Scientist: The target is a putative acyl-CoA-binding protein from Neoptera: MHVITLKEKFRWAAENVKNLKEKPNEDELLEIYALYKQAEFGDCNNPQPNFLDFIGIAKWLSWNSKKGLPSENAMEEYIKHTEAIVKKYGLKE

The starting nanobody, numbered sequentially along its chain, is: EVQLVESGGGLVQAGGSLRLSCVASGITFSDSFVAWYRQPPGNERDWVATILHSRLYYADSVKGRFTVSRDNAKNTLYLQMNSLEPEDTATYYCWDAKNRIWGQGTLVTVSS

Colleague: All the structures and binding effects we discuss are computed, not measured.

Scientist: What happens with F33D in the nanobody's CDR1, R55Q in CDR2 and R100F in CDR3?

Colleague: The starting design has no reliable pose, so the old residues have no contacts to describe. This mutant ranks worse, and its own placement is just as uncertain.

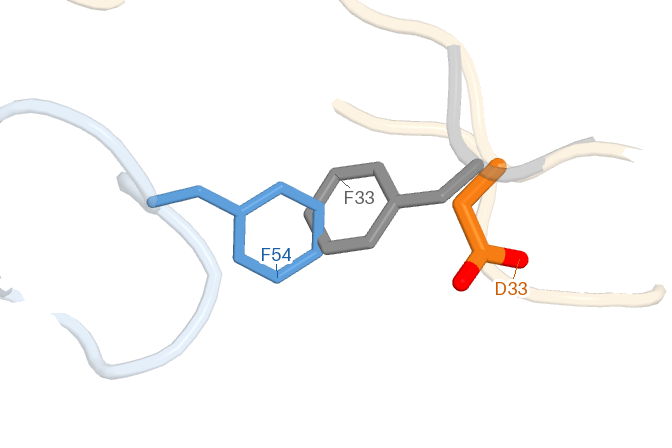
F33D near target F54, with the old binder laid onto the new pose; old side chains are gray, new ones orange and target residues blue. The close-ups each come from a single predicted structure, whose polar contacts are dashed; the description keeps to bonds found in a majority of the models.

Scientist: Again from the start, what about L52M, S54A and R55N, all in CDR2?

Colleague: Computed binding goes down. With no dependable pose before or after, contacts can't tell us why.

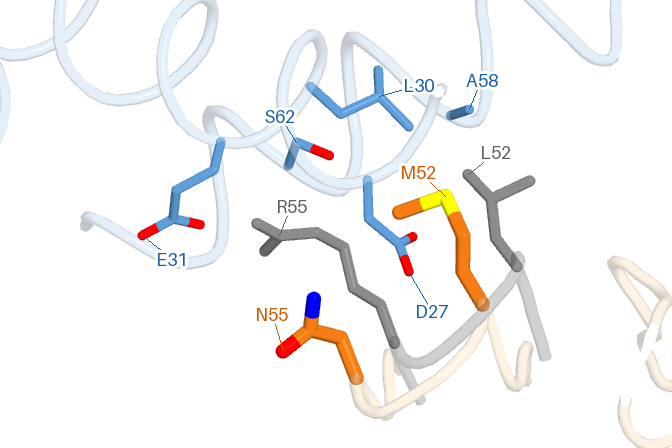
L52M and R55N beside target D27, L30, E31, A58 and S62.

Scientist: And F33A with S54N and R55L?

Colleague: That is expected to hurt. The mutant strips away an aromatic ring and a positive charge, but its position on the target remains unresolved.

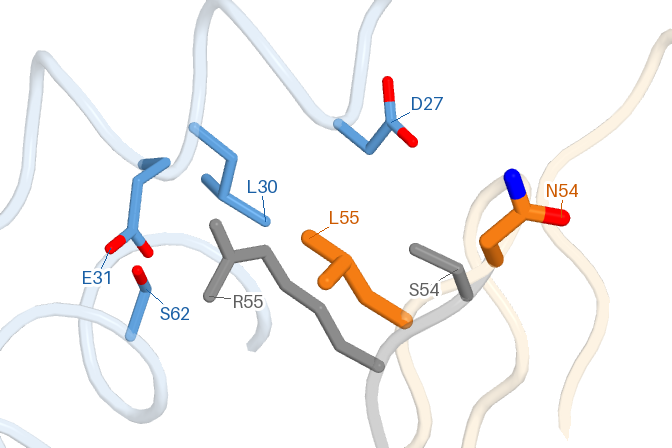
R55L and S54N with target D27, L30, E31 and S62.

Scientist: Suppose the changes are F33R, S54G and R55N.

Colleague: It ranks worse than the start, again without a trustworthy pose. The original sequence remains the current lead.

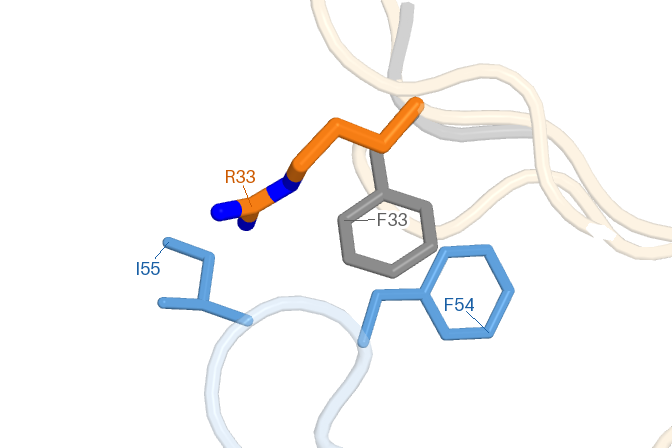
F33R near target F54 and I55, with the old binder laid onto the new pose.

Scientist: What does F33M do alone?

Colleague: Computed binding goes up, and this becomes the current lead. There is now a credible pose, with M33 resting against target F54 and I57. Methionine is hydrophobic like phenylalanine, but slimmer and more flexible, so it probably fits this nonpolar helical surface more easily.

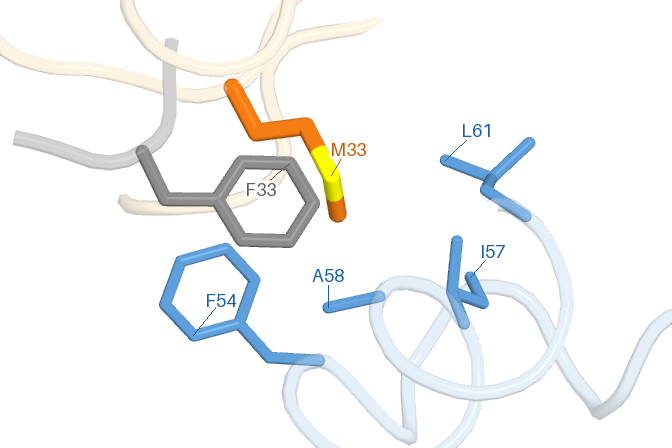
F33M among target F54, I57, A58 and L61.

Scientist: On that background, how do S32D, H53Y and R100K fare?

Colleague: Beforehand, S32 has no stable contact, H53 hydrogen-bonds to target E26, and R100 grazes target L52. The mutant ranks better and becomes the current lead. D32 lies against target F54, Y53 against target E26 and L30, and K100 makes no lasting contact. Binder M33 now reaches target A58, binder L52 meets target L30, and binder S54 hydrogen-bonds to target D27, while framework Y37 loses its hydrogen bond to target Q48. Closer packing may explain the gain, though no single change can take the credit.

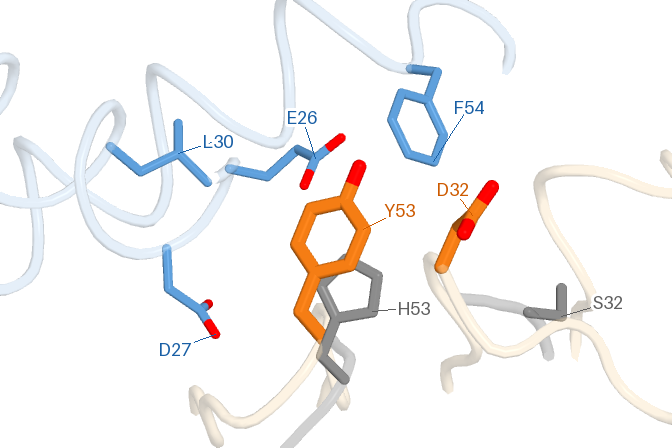
H53Y and S32D with target E26, D27, L30 and F54.

Scientist: How about L52N, S54R and A97I?

Colleague: Binder L52 sits against target L30 and A58, S54 has that bond to target D27, and A97 in CDR3 touches target F54. Computed binding drops sharply, and the pose becomes unreliable. A polar amide may suit the leucine's greasy surroundings poorly, and the two larger side chains could crowd their neighbours.

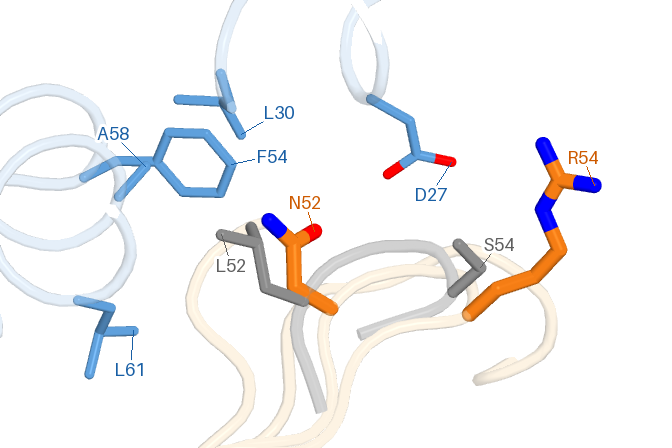
L52N and S54R near target D27, L30, F54, A58 and L61, with the mutant laid onto the earlier design's pose.

Scientist: What if the changes are L52I, Y53F and R55Y?

Colleague: Binder L52 and Y53 share target L30. R55 forms salt bridges with target D27 and E31, hydrogen-bonds to the D27 backbone and leans on E31. This mutant ranks far worse and has no convincing pose. Tyrosine can't supply arginine's charge to that acidic patch, a plausible cause, although the altered branching at 52 or the missing hydroxyl at 53 could also matter.

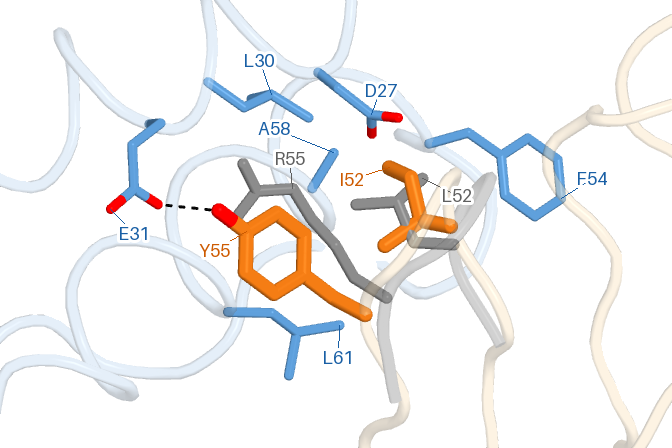
R55Y and L52I beside target D27, L30, E31, F54, A58 and L61.

Scientist: Where do D32Y, T50S and Y57K lead?

Colleague: D32 contacts target F54, T50 in CDR2 touches target L61, and Y57, also in CDR2, spans target L61, S62 and S65. Computed binding is about unchanged, so the current lead stays.

The pose shifts, however. Y32 hydrogen-bonds to target E26 and lies on D27 and L30, S50 only brushes target L61, and K57 contacts target S65 and bonds to its backbone. M33 trades target F54 and I57 for L61 and S62. In the framework, R45 gains target F51 while W47 loses target Q48. The gains and losses seem to cancel.

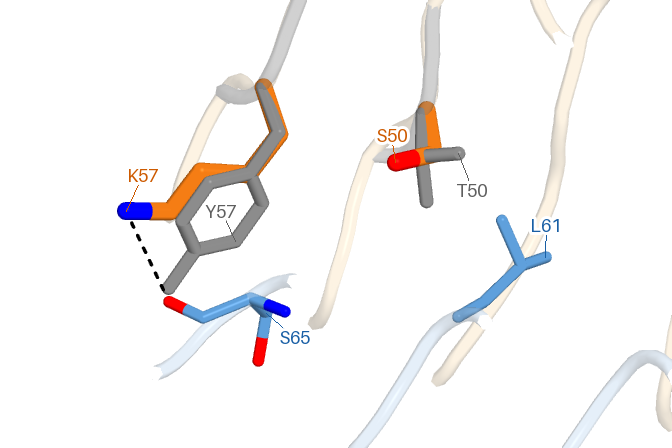
Y57K and T50S near target L61 and S65, with the old binder laid onto the new pose.

Scientist: Consider M33W, R55D and Y57W.

Colleague: M33 nestles against target F54, I57 and A58, R55 pairs with the two target acids, and Y57 covers target L61, S62 and S65. These changes are expected to hurt badly, and no clear pose survives. Aspartate at 55 would face like charges, and the tryptophans may be too bulky.

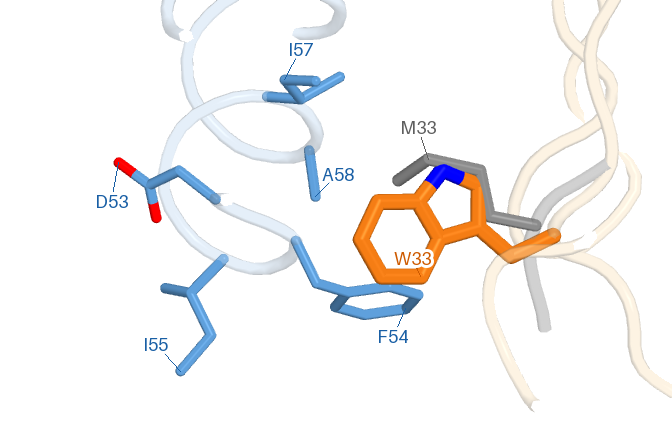
M33W near target D53, F54, I55, I57 and A58, with the mutant laid onto the earlier design's pose.

Scientist: What about just Y53L, replacing the ring that lies on target E26 and L30?

Colleague: It ranks worse. L53 touches target E26 and D27 but misses L30, and binder Y37 regains its bond to target Q48. Since this change stands alone, the predictions do prefer tyrosine to leucine here, perhaps because its longer, flat side chain reaches target L30.

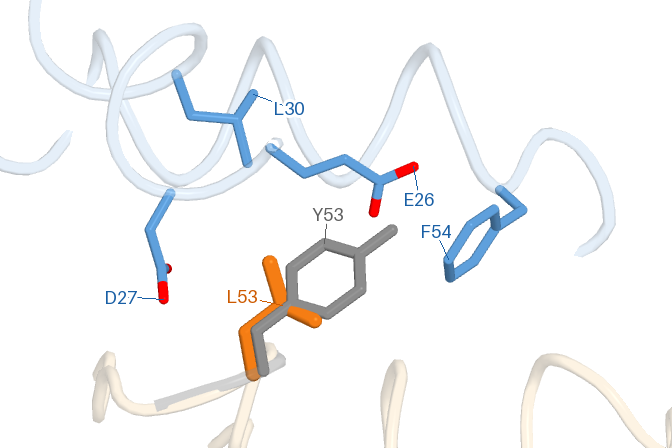
Y53L with target E26, D27, L30 and F54.

Scientist: And N99R, at a CDR3 position with no regular target contact?

Colleague: The ranking hardly moves, and the change isn't kept. Arginine finds no consistent partner either, so the extra charge apparently has little to act on.

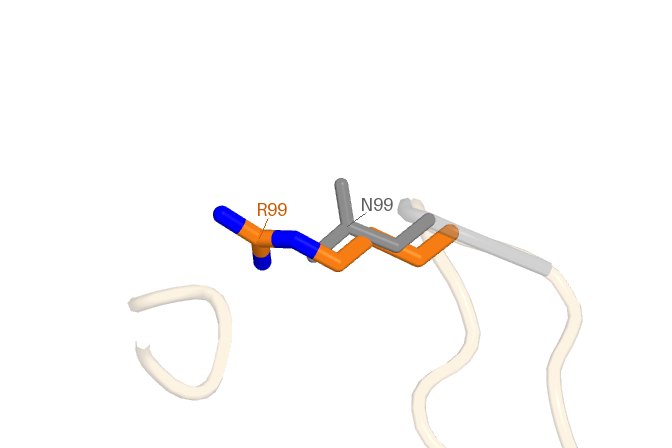
N99R, with no target residue close enough to draw.

Scientist: How does the combination L52Y, Y53S and Y57L do?

Colleague: The old side chains together cover target E26, L30, A58, L61, S62 and S65. Computed binding falls. The nanobody shifts, with Y52 hydrogen-bonding to target E31 and touching S62 and S65. S53 has no steady partner, and L57 keeps only target S65. M33 slides from target F54 and I57 to L61 and S62, while D32 leaves target F54 and approaches the like charge of D27. That repulsion and the lost packing probably outweigh the new bond.

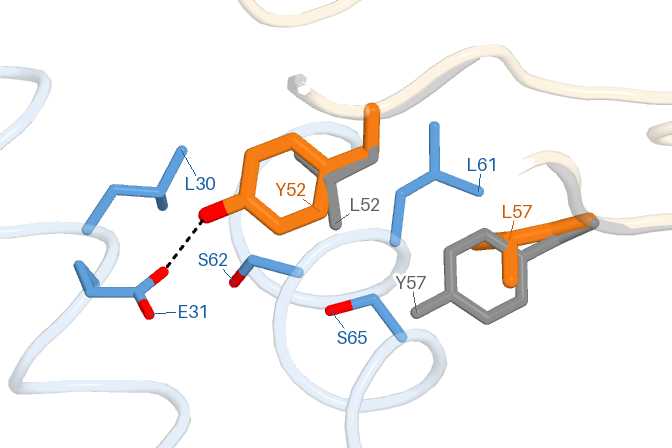
L52Y and Y57L near target L30, E31, L61, S62 and S65, with the old binder laid onto the new pose.

Scientist: Take D32E, L52F and R55M.

Colleague: In the current lead, D32 meets target F54, L52 meets target L30 and A58, and R55 engages target D27 and E31. The mutant ranks much worse, and its placement is uncertain. Methionine keeps much of arginine's length but can't form salt bridges, and phenylalanine may fit the leucine's space less well.

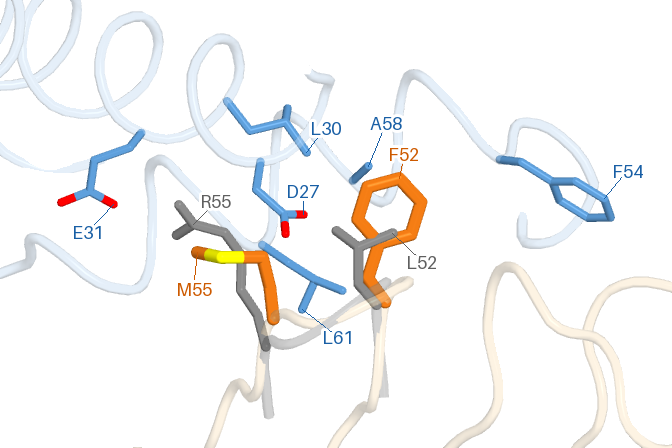
L52F and R55M beside target D27, L30, E31, F54, A58 and L61.

Scientist: What of F29L and D31P in CDR1, with K98G in CDR3? Do those residues touch the target?

Colleague: None does consistently. Computed binding rises, making this the current lead. The new residues don't make stable contacts either, so contacts don't explain it. Proline restricts a backbone and glycine allows unusual turns, so an effect on loop shape is possible, but that is a guess.

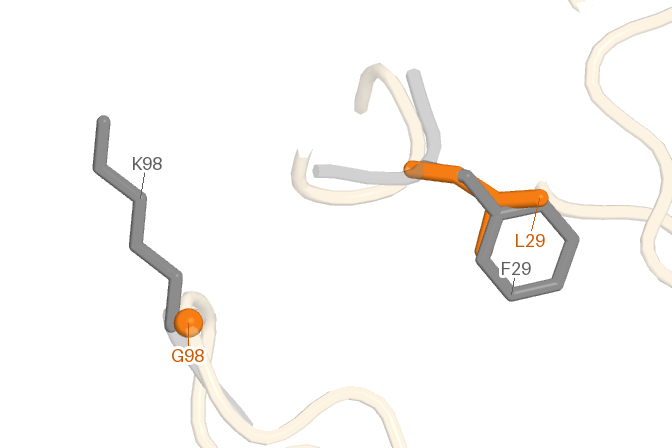
K98G and F29L, with no target residue near enough to show.

Scientist: From there, what do Y53I, Y57G and W95T do?

Colleague: Y53 lies on target E26 and L30. Y57 covers its usual three residues and now also hydrogen-bonds to target S62. W95 in CDR3 presses against the target's loop residues F51 and L52. A large loss of binding is predicted, with no reliable pose. Removing three aromatic side chains at once probably leaves too little surface for packing.

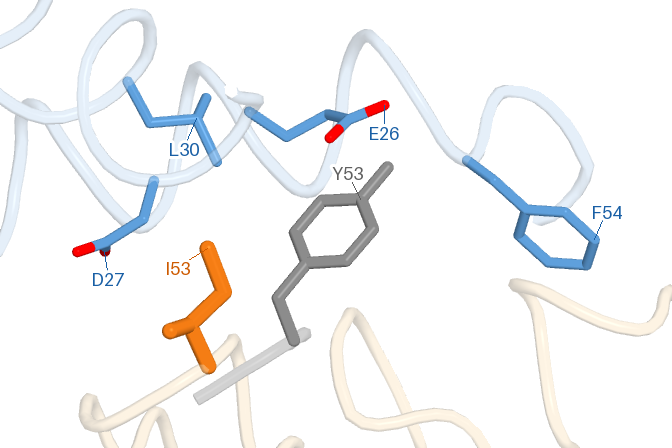
Y53I with target E26, D27, L30 and F54.

Scientist: And M33R, S54A and Y57F?

Colleague: M33 occupies the target's F54, I57 and A58 patch, while the hydroxyl-bearing S54 and Y57 hydrogen-bond to target D27 and S62, respectively. This ranks far worse, and the pose is no longer dependable. Both hydroxyls are gone and a charge replaces a hydrophobic contact residue; any of these could contribute.

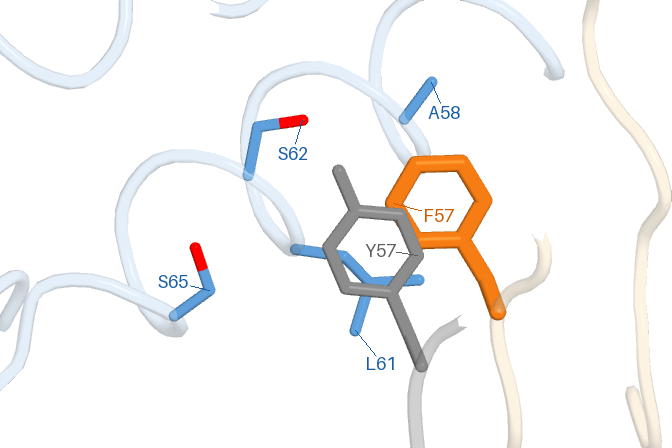
Y57F beside target A58, L61, S62 and S65.

Scientist: What happens with D32T, L52Y and S54N?

Colleague: D32 touches target F54, L52 touches target L30 and A58, and S54 bonds to target D27. Computed binding goes down steeply. T32 keeps target F54, and Y52 adds it to the leucine's contacts, but N54 has no stable partner. Binder Y53 loses target E26 and L30, and R55 stops packing against target E31. Binder Y37 bonds to target Q48 and binder D60 forms a salt bridge with target K67, apparently without compensating. The larger residue at 52 may push the neighbouring part of CDR2 away.

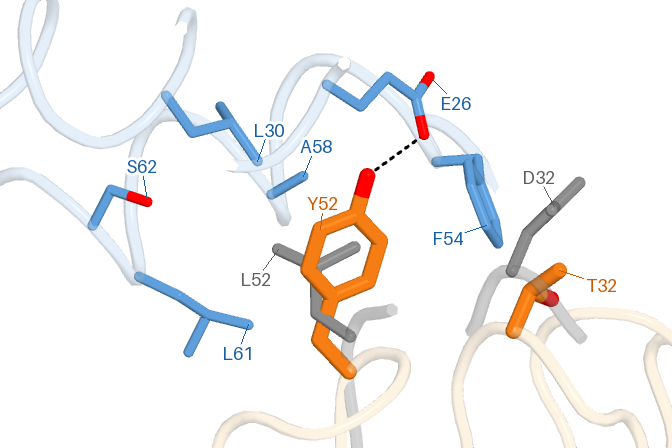
L52Y and D32T among target E26, L30, F54, A58, L61 and S62.

Scientist: Which design comes out best overall?

Colleague: The one carrying F29L, D31P, S32D, F33M, H53Y, K98G and R100K. It ranks far better than the start and has a confident predicted interface.

Its sequence is: EVQLVESGGGLVQAGGSLRLSCVASGITLSPDMVAWYRQPPGNERDWVATILYSRLYYADSVKGRFTVSRDNAKNTLYLQMNSLEPEDTATYYCWDAGNKIWGQGTLVTVSS

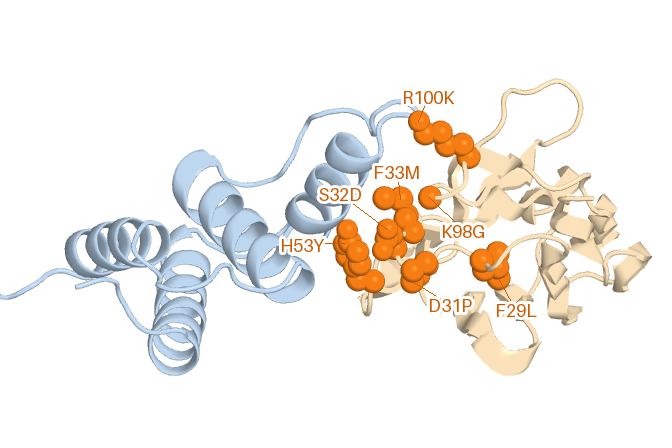
The whole final complex, with the target pale blue, the binder pale orange and side chains that differ from the start as orange spheres.

Scientist: So what does this target want from a binder?

Colleague: The predictions favor hydrophobic packing along its helices, with polar partners for its acidic patch. Flexible methionine at binder 33 suits target F54, I57 and A58, and tyrosine at binder 53 suits target E26 and L30. Those two have the support of single changes.

The rest is inferred from contacts and combined changes. The favored CDR2 has leucine at 52 against target L30 and A58, a small hydrogen-bonding serine at 54 for target D27, and positive arginine at 55 for target D27 and E31. Tyrosine at 57 covers target L61, S62 and S65, though a lysine mutant ranks similarly in a shifted pose. Binder D32 and A97 flank target F54, and binder T50 and W47 meet target L61. The aromatic binder residues Y37, W95 and W102 gather around target F51.

The predictions argue against removing the charge at binder 55, placing charged or bulky residues at 33, replacing the leucine at 52, or stripping away several aromatic contacts together. They also favor keeping the CDR2 contacts intact over trading them for new polar bonds elsewhere.